Side-chain swaps in a minibinder against an Lrp/AsnC family regulator

The starting design was an 87-residue helical minibinder that laid its second and third helices across the strands and neighbouring loops of its target, an Lrp/AsnC family transcriptional regulator from a Nitrososphaerota archaeon. All structures and binding effects described here were computed, not measured.

Target sequence: MSAQRKQKAFVLLKVEPGHERDVMNNLMEFDEVREVHIIPGEWDIIAVVEAEKGIVVSSDERVYDIVLDKIEKTKHVQDTNTMVSHFSKSK

Starting design: DRIERFYERLMKLLMELLDELGYDEEELEEIESIFEQLFRLVLKANSLEAVYLLMKIMARVFVEDEEDAEEVLERFKEELEREEDKQ

Computed backbone of the complex, before any changes:
Amino acid sequence: MSAQRKQKAFVLLKVEPGHERDVMNNLMEFDEVREVHIIPGEWDIIAVVEAEKGIVVSSDERVYDIVLDKIEKTKHVQDTNTMVSHFSKSK
Amino acid sequence: DRIERFYERLMKLLMELLDELGYDEEELEEIESIFEQLFRLVLKANSLEAVYLLMKIMARVFVEDEEDAEEVLERFKEELEREEDKQ
Repeated sequence: MSAQRKQKAFVLLKVEPGHERDVMNNLMEFDEVREVHIIPGEWDIIAVVEAEKGIVVSSDERVYDIVLDKIEKTKHVQDTNTMVSHFSKSK
Repeated sequence: DRIERFYERLMKLLMELLDELGYDEEELEEIESIFEQLFRLVLKANSLEAVYLLMKIMARVFVEDEEDAEEVLERFKEELEREEDKQ
């Protein structure tokens, strides 16, 4: 009935000055990266990452970890800070 | 604090819409918690524009229907203009 909500992560990035657009373009090449925005302040970029739910928790976690690792290793990325939405239901 | 109050008003608009769209209590609490964490990191910029940008990103992410998202984004824009007119 209701659509299953996708797991989302918000990744804040610090990048080498002058390379904000280069990093933005590189991040958009990842299928899981839905949006990338240049922002003012201490952090330079926020990226929205979505992964589909409906697979075993460990499988979802592994896919998520792989994408975040790729983001961290992107050229000119100096630091990241990630917040994950799980929409978990506890019993 | 003017920036914090602006954030609180935009958050209220978004949370009301998400509630109407069928997000349950646990989902709303998690979404609000994520926004608060992001807000604290972004607030160091101390600008209405930074708050507005953050709220636009969050609305587009969580309000999946494009038409509904545009409606709340217009209300955000109205609140920003109202705050700017106070100067």

Binder residues Ile34, Leu38, Met58, Val61 and Phe62 gathered around target Phe10. Toward the edges, binder Glu27 and Arg60 formed salt bridges with target Arg5 and Glu35, respectively. All swaps were in the binder, each made on the working design, meaning the best one so far.

The first candidate was Tyr23→Glu/Glu26→Asp. Tyr23, in a loop, had rested on target Arg5 and Phe87, and Glu26 had grazed target Lys89. Predicted affinity turned out about unchanged, so the starting design stayed. Neither new residue held a contact, which suggested that this edge was dispensable here.

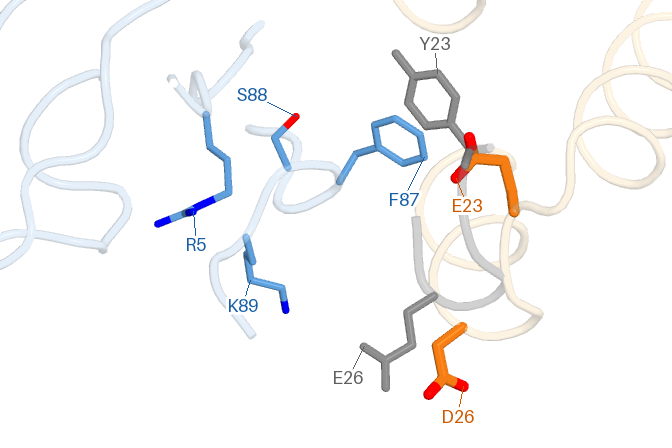
Tyr23→Glu/Glu26→Asp near target Arg5, Phe87 and Lys89, with old side chains gray, new ones orange and target residues blue. In every panel, a dashed line is a polar contact in that particular model; some don't hold up in repeat predictions, and the text doesn't count them.

Next came Tyr23→Phe/Glu30→Asp/Lys44→Pro, altering the same loop residue and two in helix 2. Glu30 had hydrogen-bonded to the backbone of target His86, and Lys44 had paired with target Glu42. Modelled binding rose, and this became the working design. Phe23 still lay against target Arg5, Asp30 only brushed the target, and Pro44 made no lasting contact. Binder Leu41 reached target Asn81, but the contacts did not readily explain the gain.

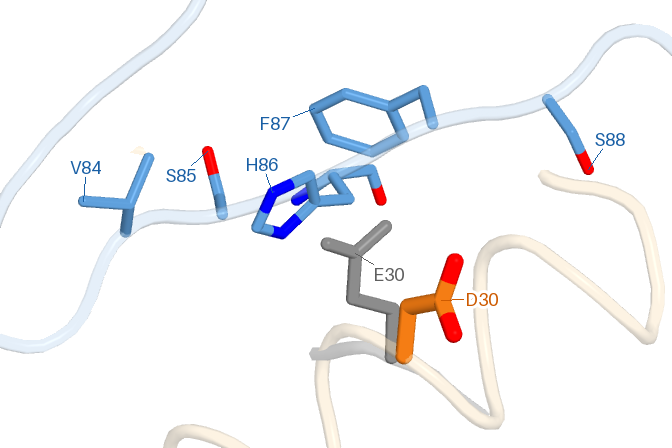
Glu30→Asp beside target Ser85, His86 and Phe87.

Phe23→Gln/Met58→Trp replaced the ring on target Arg5 and a helix 3 methionine on target Phe10. The pair was predicted to render the binder far less potent, and was dropped. Gln23 let go of the target, while Trp58 stayed on target Phe10. Since glutamate had been tolerated at position 23, crowding by tryptophan seemed the likelier cause.

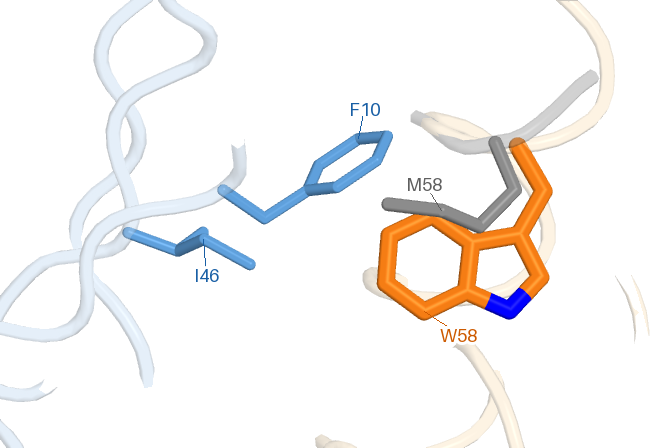
Met58→Trp beside target Phe10 and Ile46.

In Leu38→Phe/Leu53→Ala, the first leucine had touched target Phe10, Leu12 and Met83, and the second target Ile39. Computed affinity came out lower, and the candidate was set aside. Phe38 added target Ile46, but Ala53 no longer reached target Ile39, and binder Arg60 lost its bonds to target Glu35 and His37. Those losses may have outweighed the extra packing.

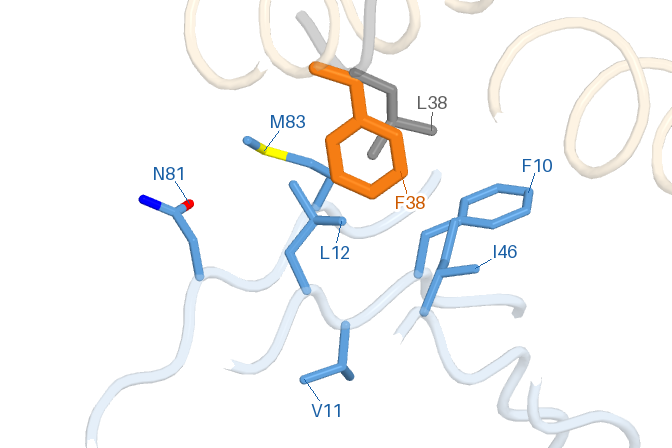
Leu38→Phe among target Phe10, Leu12, Ile46 and Met83.

Glu26→Ala/Ile31→Leu/Val61→Met followed. Glu26 had no stable partner, Ile31 had leaned on target Phe87, and Val61 on target Lys8, Phe10 and Val48. Binding dropped in the model, so nothing was kept. Ala26 and Leu31 behaved like their predecessors. Met61 added a backbone hydrogen bond to target Lys8, but binder Ile34 left target Phe10 and binder Arg60 again lost its polar bonds. The longer methionine perhaps displaced its neighbours.

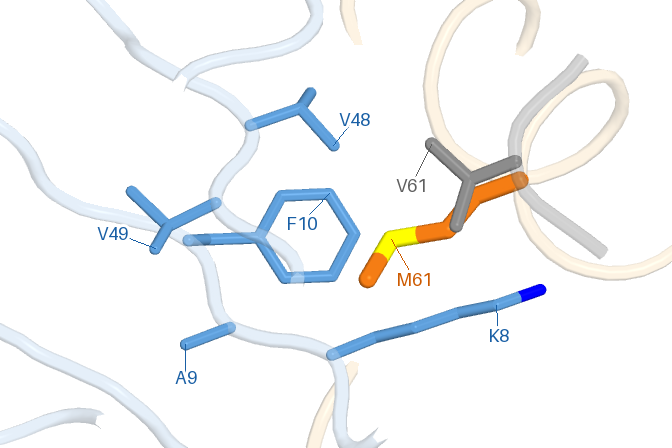
Val61→Met beside target Lys8, Phe10 and Val48.

Phe23→Asp/Asp30→Ser/Ala45→Leu changed the ring on target Arg5 and two lightly engaged residues, Asp30 near target His86 and Phe87 and Ala45 near target Pro40 and Gly41. The swaps left a binder expected to be much less potent, and were discarded. Asp23 formed a salt bridge with target Arg5, Ser30 bonded to the backbone of target His86, and Leu45 pressed on target Pro40 and Gly41. However, binder Leu41, Ala50 and Arg60 lost contacts, possibly because the leucine wedged against that target loop.

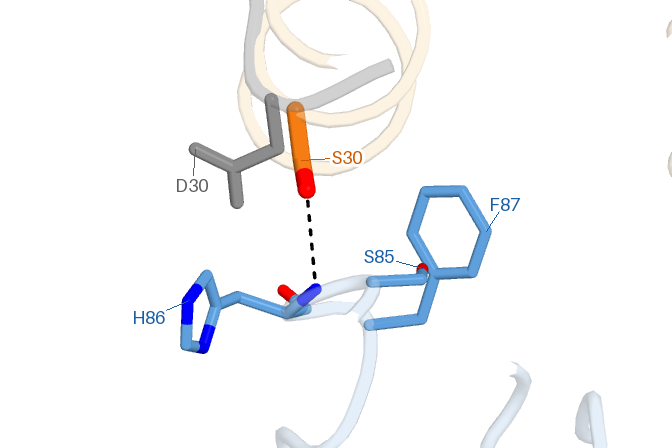
Asp30→Ser beside target Ser85, His86 and Phe87.

Ile57→Ala/Val61→Ala shortened two helix 3 side chains, the first lying on target His37 and the second on target Lys8, Phe10 and Val48. Predicted affinity turned out higher, and both swaps were carried forward. Ala57 only skimmed the surface, while Ala61 kept target Phe10 and bonded through its backbone to target Lys8. Binder Val42, Leu54 and Lys56 gained contacts, suggesting that smaller side chains let the helices settle closer.

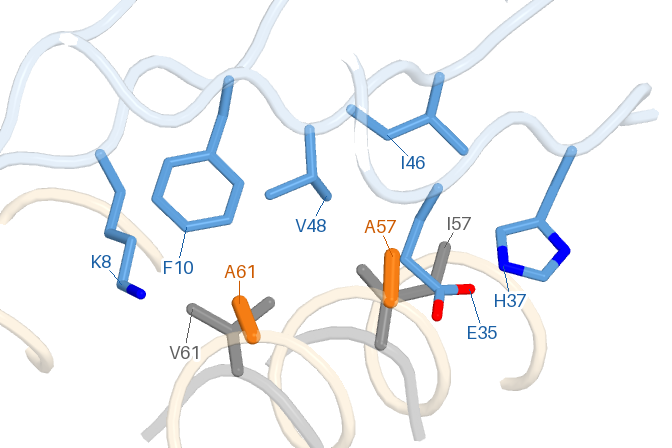
Ile57→Ala/Val61→Ala facing target Lys8, Phe10, His37 and Val48.

Arg60→Tyr/Phe62→Tyr altered the arginine paired with target Glu35 and the ring against target Lys8, Phe10 and Phe87. Modelled binding held about steady, and the working design stood. Tyr62 kept the same neighbours, Tyr60 lay against target Glu35, and the backbone of binder Ala61 bonded to that glutamate, perhaps offsetting the lost salt bridge.

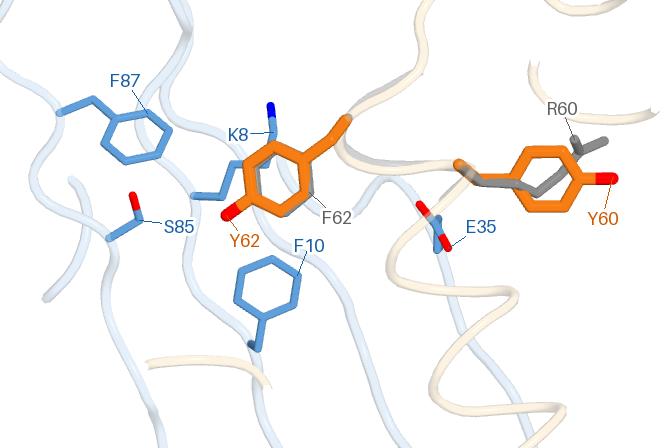
Arg60→Tyr/Phe62→Tyr near target Lys8, Phe10, Glu35 and Phe87.

Before Asp24→Thr/Leu41→Glu/Leu53→Ile, Asp24 had paired with target Lys89, Leu41 had touched target Leu12 and Asn81, and Leu53 target Ile39. The candidate was predicted to be about equally potent and was not adopted. Glu41 hydrogen-bonded to target Trp43 and Asn81, and Ile53 added target His37. Thr24 lost its partner and binder Glu27 left target Arg5, so gains and losses may have cancelled.

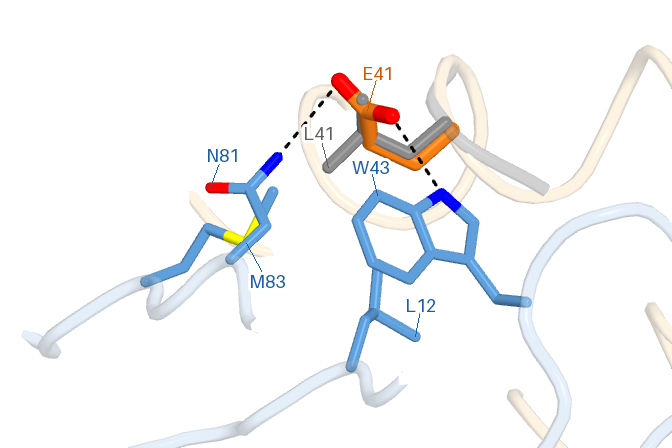
Leu41→Glu among target Leu12, Trp43, Asn81 and Met83.

Leu53→Ile/Leu54→Val replaced helix 3 leucines resting on target Ile39 and Ile46, respectively. Computed affinity came out higher, making this the working design. Ile53 spanned target His37 and Ile39, Val54 spanned target Ile39 and Ile46, and binder Leu38 also reached target Ile46. The β-branched pair probably fitted this largely hydrophobic patch better, though neither swap was tested alone.

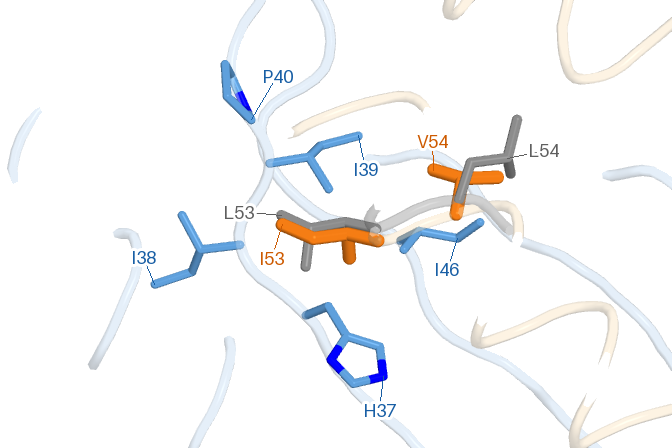
Leu53→Ile/Leu54→Val against target His37, Ile39 and Ile46.

Ile34→Tyr/Val54→Ala was tried next. Ile34 had sat on target Phe10, Val84 and Ser85, and Val54 on target Ile39 and Ile46. Binding fell sharply in the model, and the swaps were dropped. Tyr34 spread further and bonded to the backbone of target Met83, but Ala54 lost touch, the binder shifted, and its Phe23 and Glu27 left target Arg5. Adding bulk on one helix while removing it from the other may have tipped the binder.

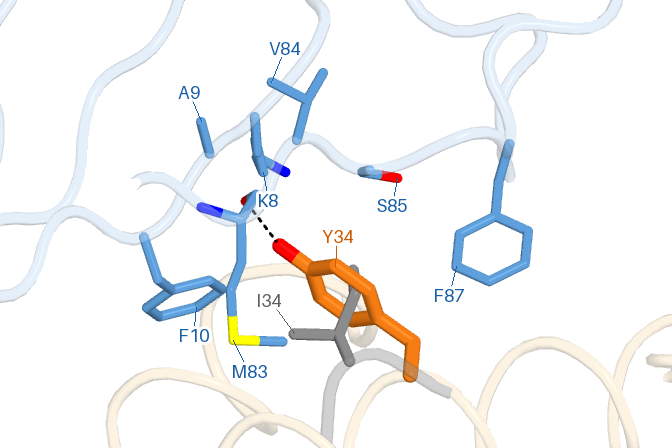
Ile34→Tyr among target Phe10, Met83, Val84, Ser85 and Phe87.

Asp30→Gly/Val42→Arg changed helix 2, where Asp30 by now hydrogen-bonded to the backbone of target His86 and Phe87, and Val42 touched target Leu12. The result was expected to be far less potent and was not kept. Gly30 held no contact, and Arg42 merely grazed target Glu42. Lost hydrogen bonds, a helix loosened by glycine and a charge beside a hydrophobic patch could each have contributed.

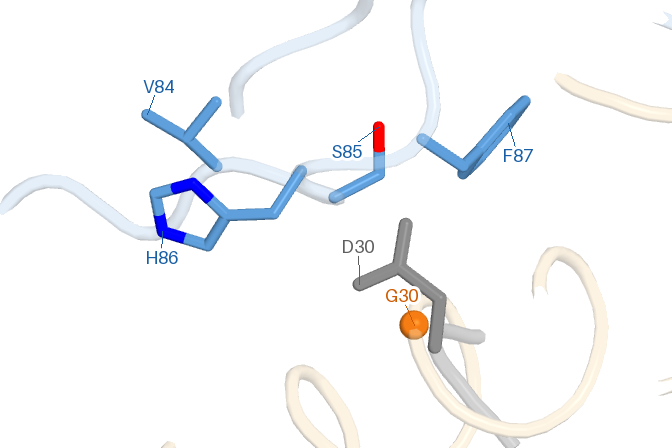
Asp30→Gly beside target Ser85, His86 and Phe87.

In Leu41→Glu/Met58→Val, the leucine had contacted target Leu12, Trp43 and Asn81, and the methionine target Phe10. Predicted affinity was essentially unchanged, and the working design stayed. Glu41 hydrogen-bonded to target Trp43 and Asn81, and Val58 still reached target Phe10, so a smaller hydrophobic residue apparently sufficed there.

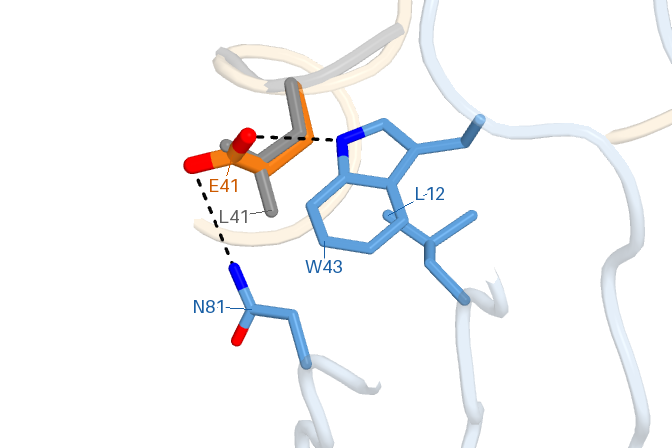
Leu41→Glu beside target Leu12, Trp43 and Asn81.

Leu41→Glu/Asp68→Ala combined the same leucine swap with one in helix 4, off the interface. Modelled binding held level, and neither was retained. Glu41 bonded to target Trp43 while binder Val42 slipped off target Leu12, plausibly an even trade.

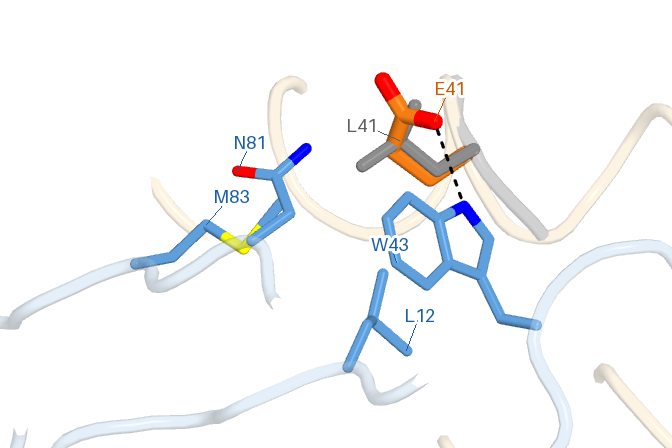
Leu41→Glu near target Leu12, Trp43, Asn81 and Met83.

Leu10→Ala/Lys77→Glu involved residues in helices 1 and 4 with no lasting target contact. The swaps were predicted to render the binder less potent, and were set aside. Neither new residue engaged the target, yet binder Ile34, Val54 and Ala61 lost some packing. The cause was unclear, though removing leucine might have loosened the binder's own core.

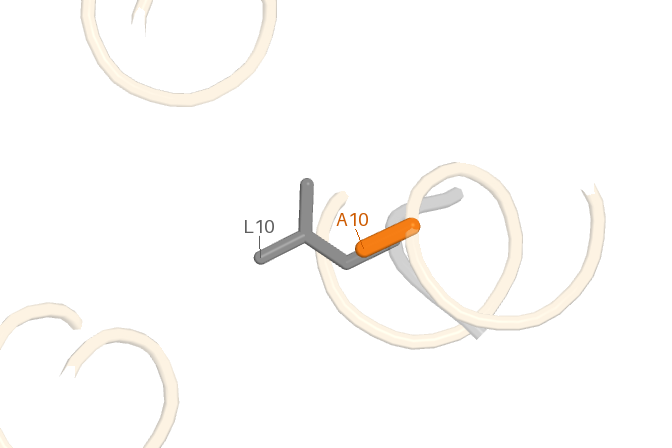
Leu10→Ala, with no target residue close enough to be drawn.

Leu21→Glu/Leu41→Glu replaced a helix 1 leucine that brushed target Arg5 and the leucine on target Leu12, Trp43 and Asn81. Computed affinity turned out much the same, so the working design remained. Glu21 found no partner, Glu41 bonded to target Trp43 and Asn81, and binder Glu64 paired with target Arg5. Binder Val42 again left target Leu12, perhaps balancing these gains.

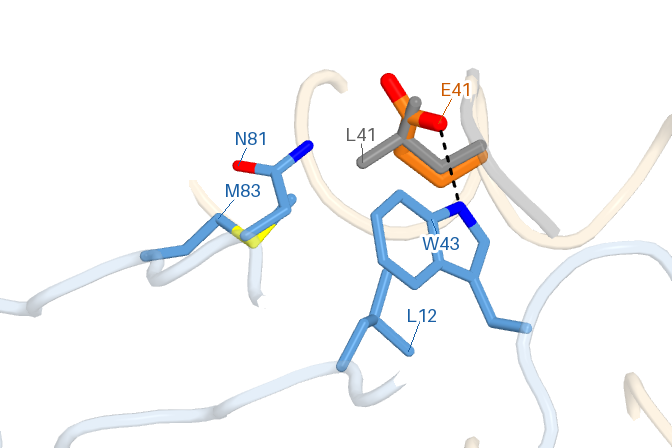
Leu41→Glu with target Leu12, Trp43, Asn81 and Met83.

For Ile31→Val/Tyr52→Phe, Ile31 had rested on target Phe87 and Tyr52 had been off the interface. Binding stayed about level in the model, and the swaps were not taken up. Val31 still met target Phe87, Phe52 stayed clear, and the backbone of binder Arg60 bonded to target Arg34. Such conservative changes probably disturbed little.

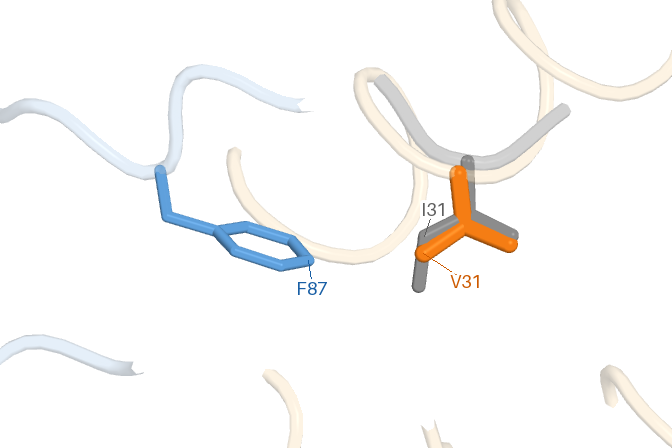
Ile31→Val beside target Phe87.

Glu74→Ala/Lys86→Ala removed two helix 4 charges that had no regular contact with the target. The candidate was expected to be about as potent as the working design, which stayed. Neither alanine engaged the target, and although binder Leu38 lost target Ile46, the charges seemed to matter little.

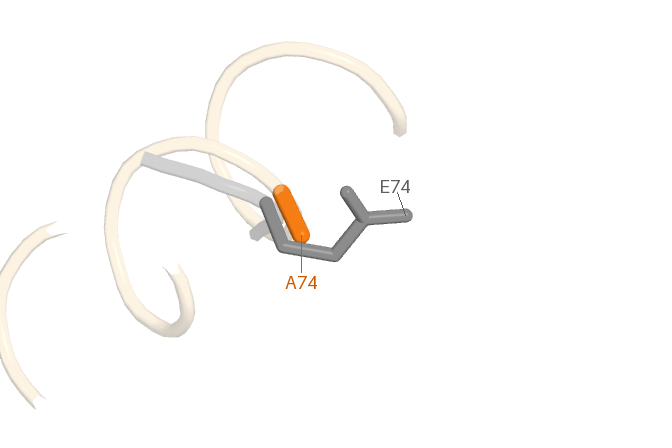
Glu74→Ala, with no target residue near enough to be shown.

The best design overall carried Tyr23→Phe/Glu30→Asp/Lys44→Pro, Ile57→Ala/Val61→Ala and Leu53→Ile/Leu54→Val. It was predicted to bind far better than the starting design, and its interface was modelled with confidence.

Final design: DRIERFYERLMKLLMELLDELGFDEEELEDIESIFEQLFRLVLPANSLEAVYIVMKAMARAFVEDEEDAEEVLERFKEELEREEDKQ

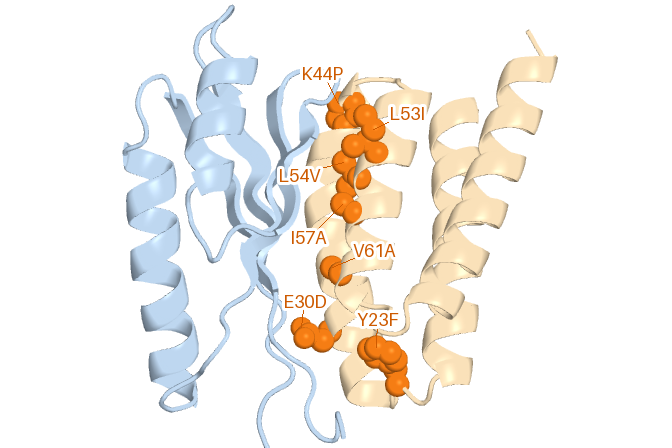
The whole final complex, with the target pale blue, the binder pale orange and side chains that differ from the start as orange spheres.

The predictions favored a hydrophobic face, with binder Ile34, Leu38, Val42, Met58 and Phe62 covering target Phe10 and Leu12. Along helix 3 they favored β-branched residues at 53 and 54, over target His37, Ile39 and Ile46, and alanines at 57 and 61. At the rim, the favored design placed Phe23 and Glu27 on target Arg5, Asp30 on the backbone of target His86 and Phe87, and Arg60 on target Glu35. The binder tolerated glutamate at 41, valine at 31 and 58, and tyrosine at 60 and 62.

Because swaps came in groups, the things to avoid were inferences: larger side chains at binder positions 34, 38, 45, 58 and 61, alanine at 10, 53 or 54, glycine or serine at 30, and arginine at 42. Overall, the predictions favored a close fit of both helices over added contacts at any one residue.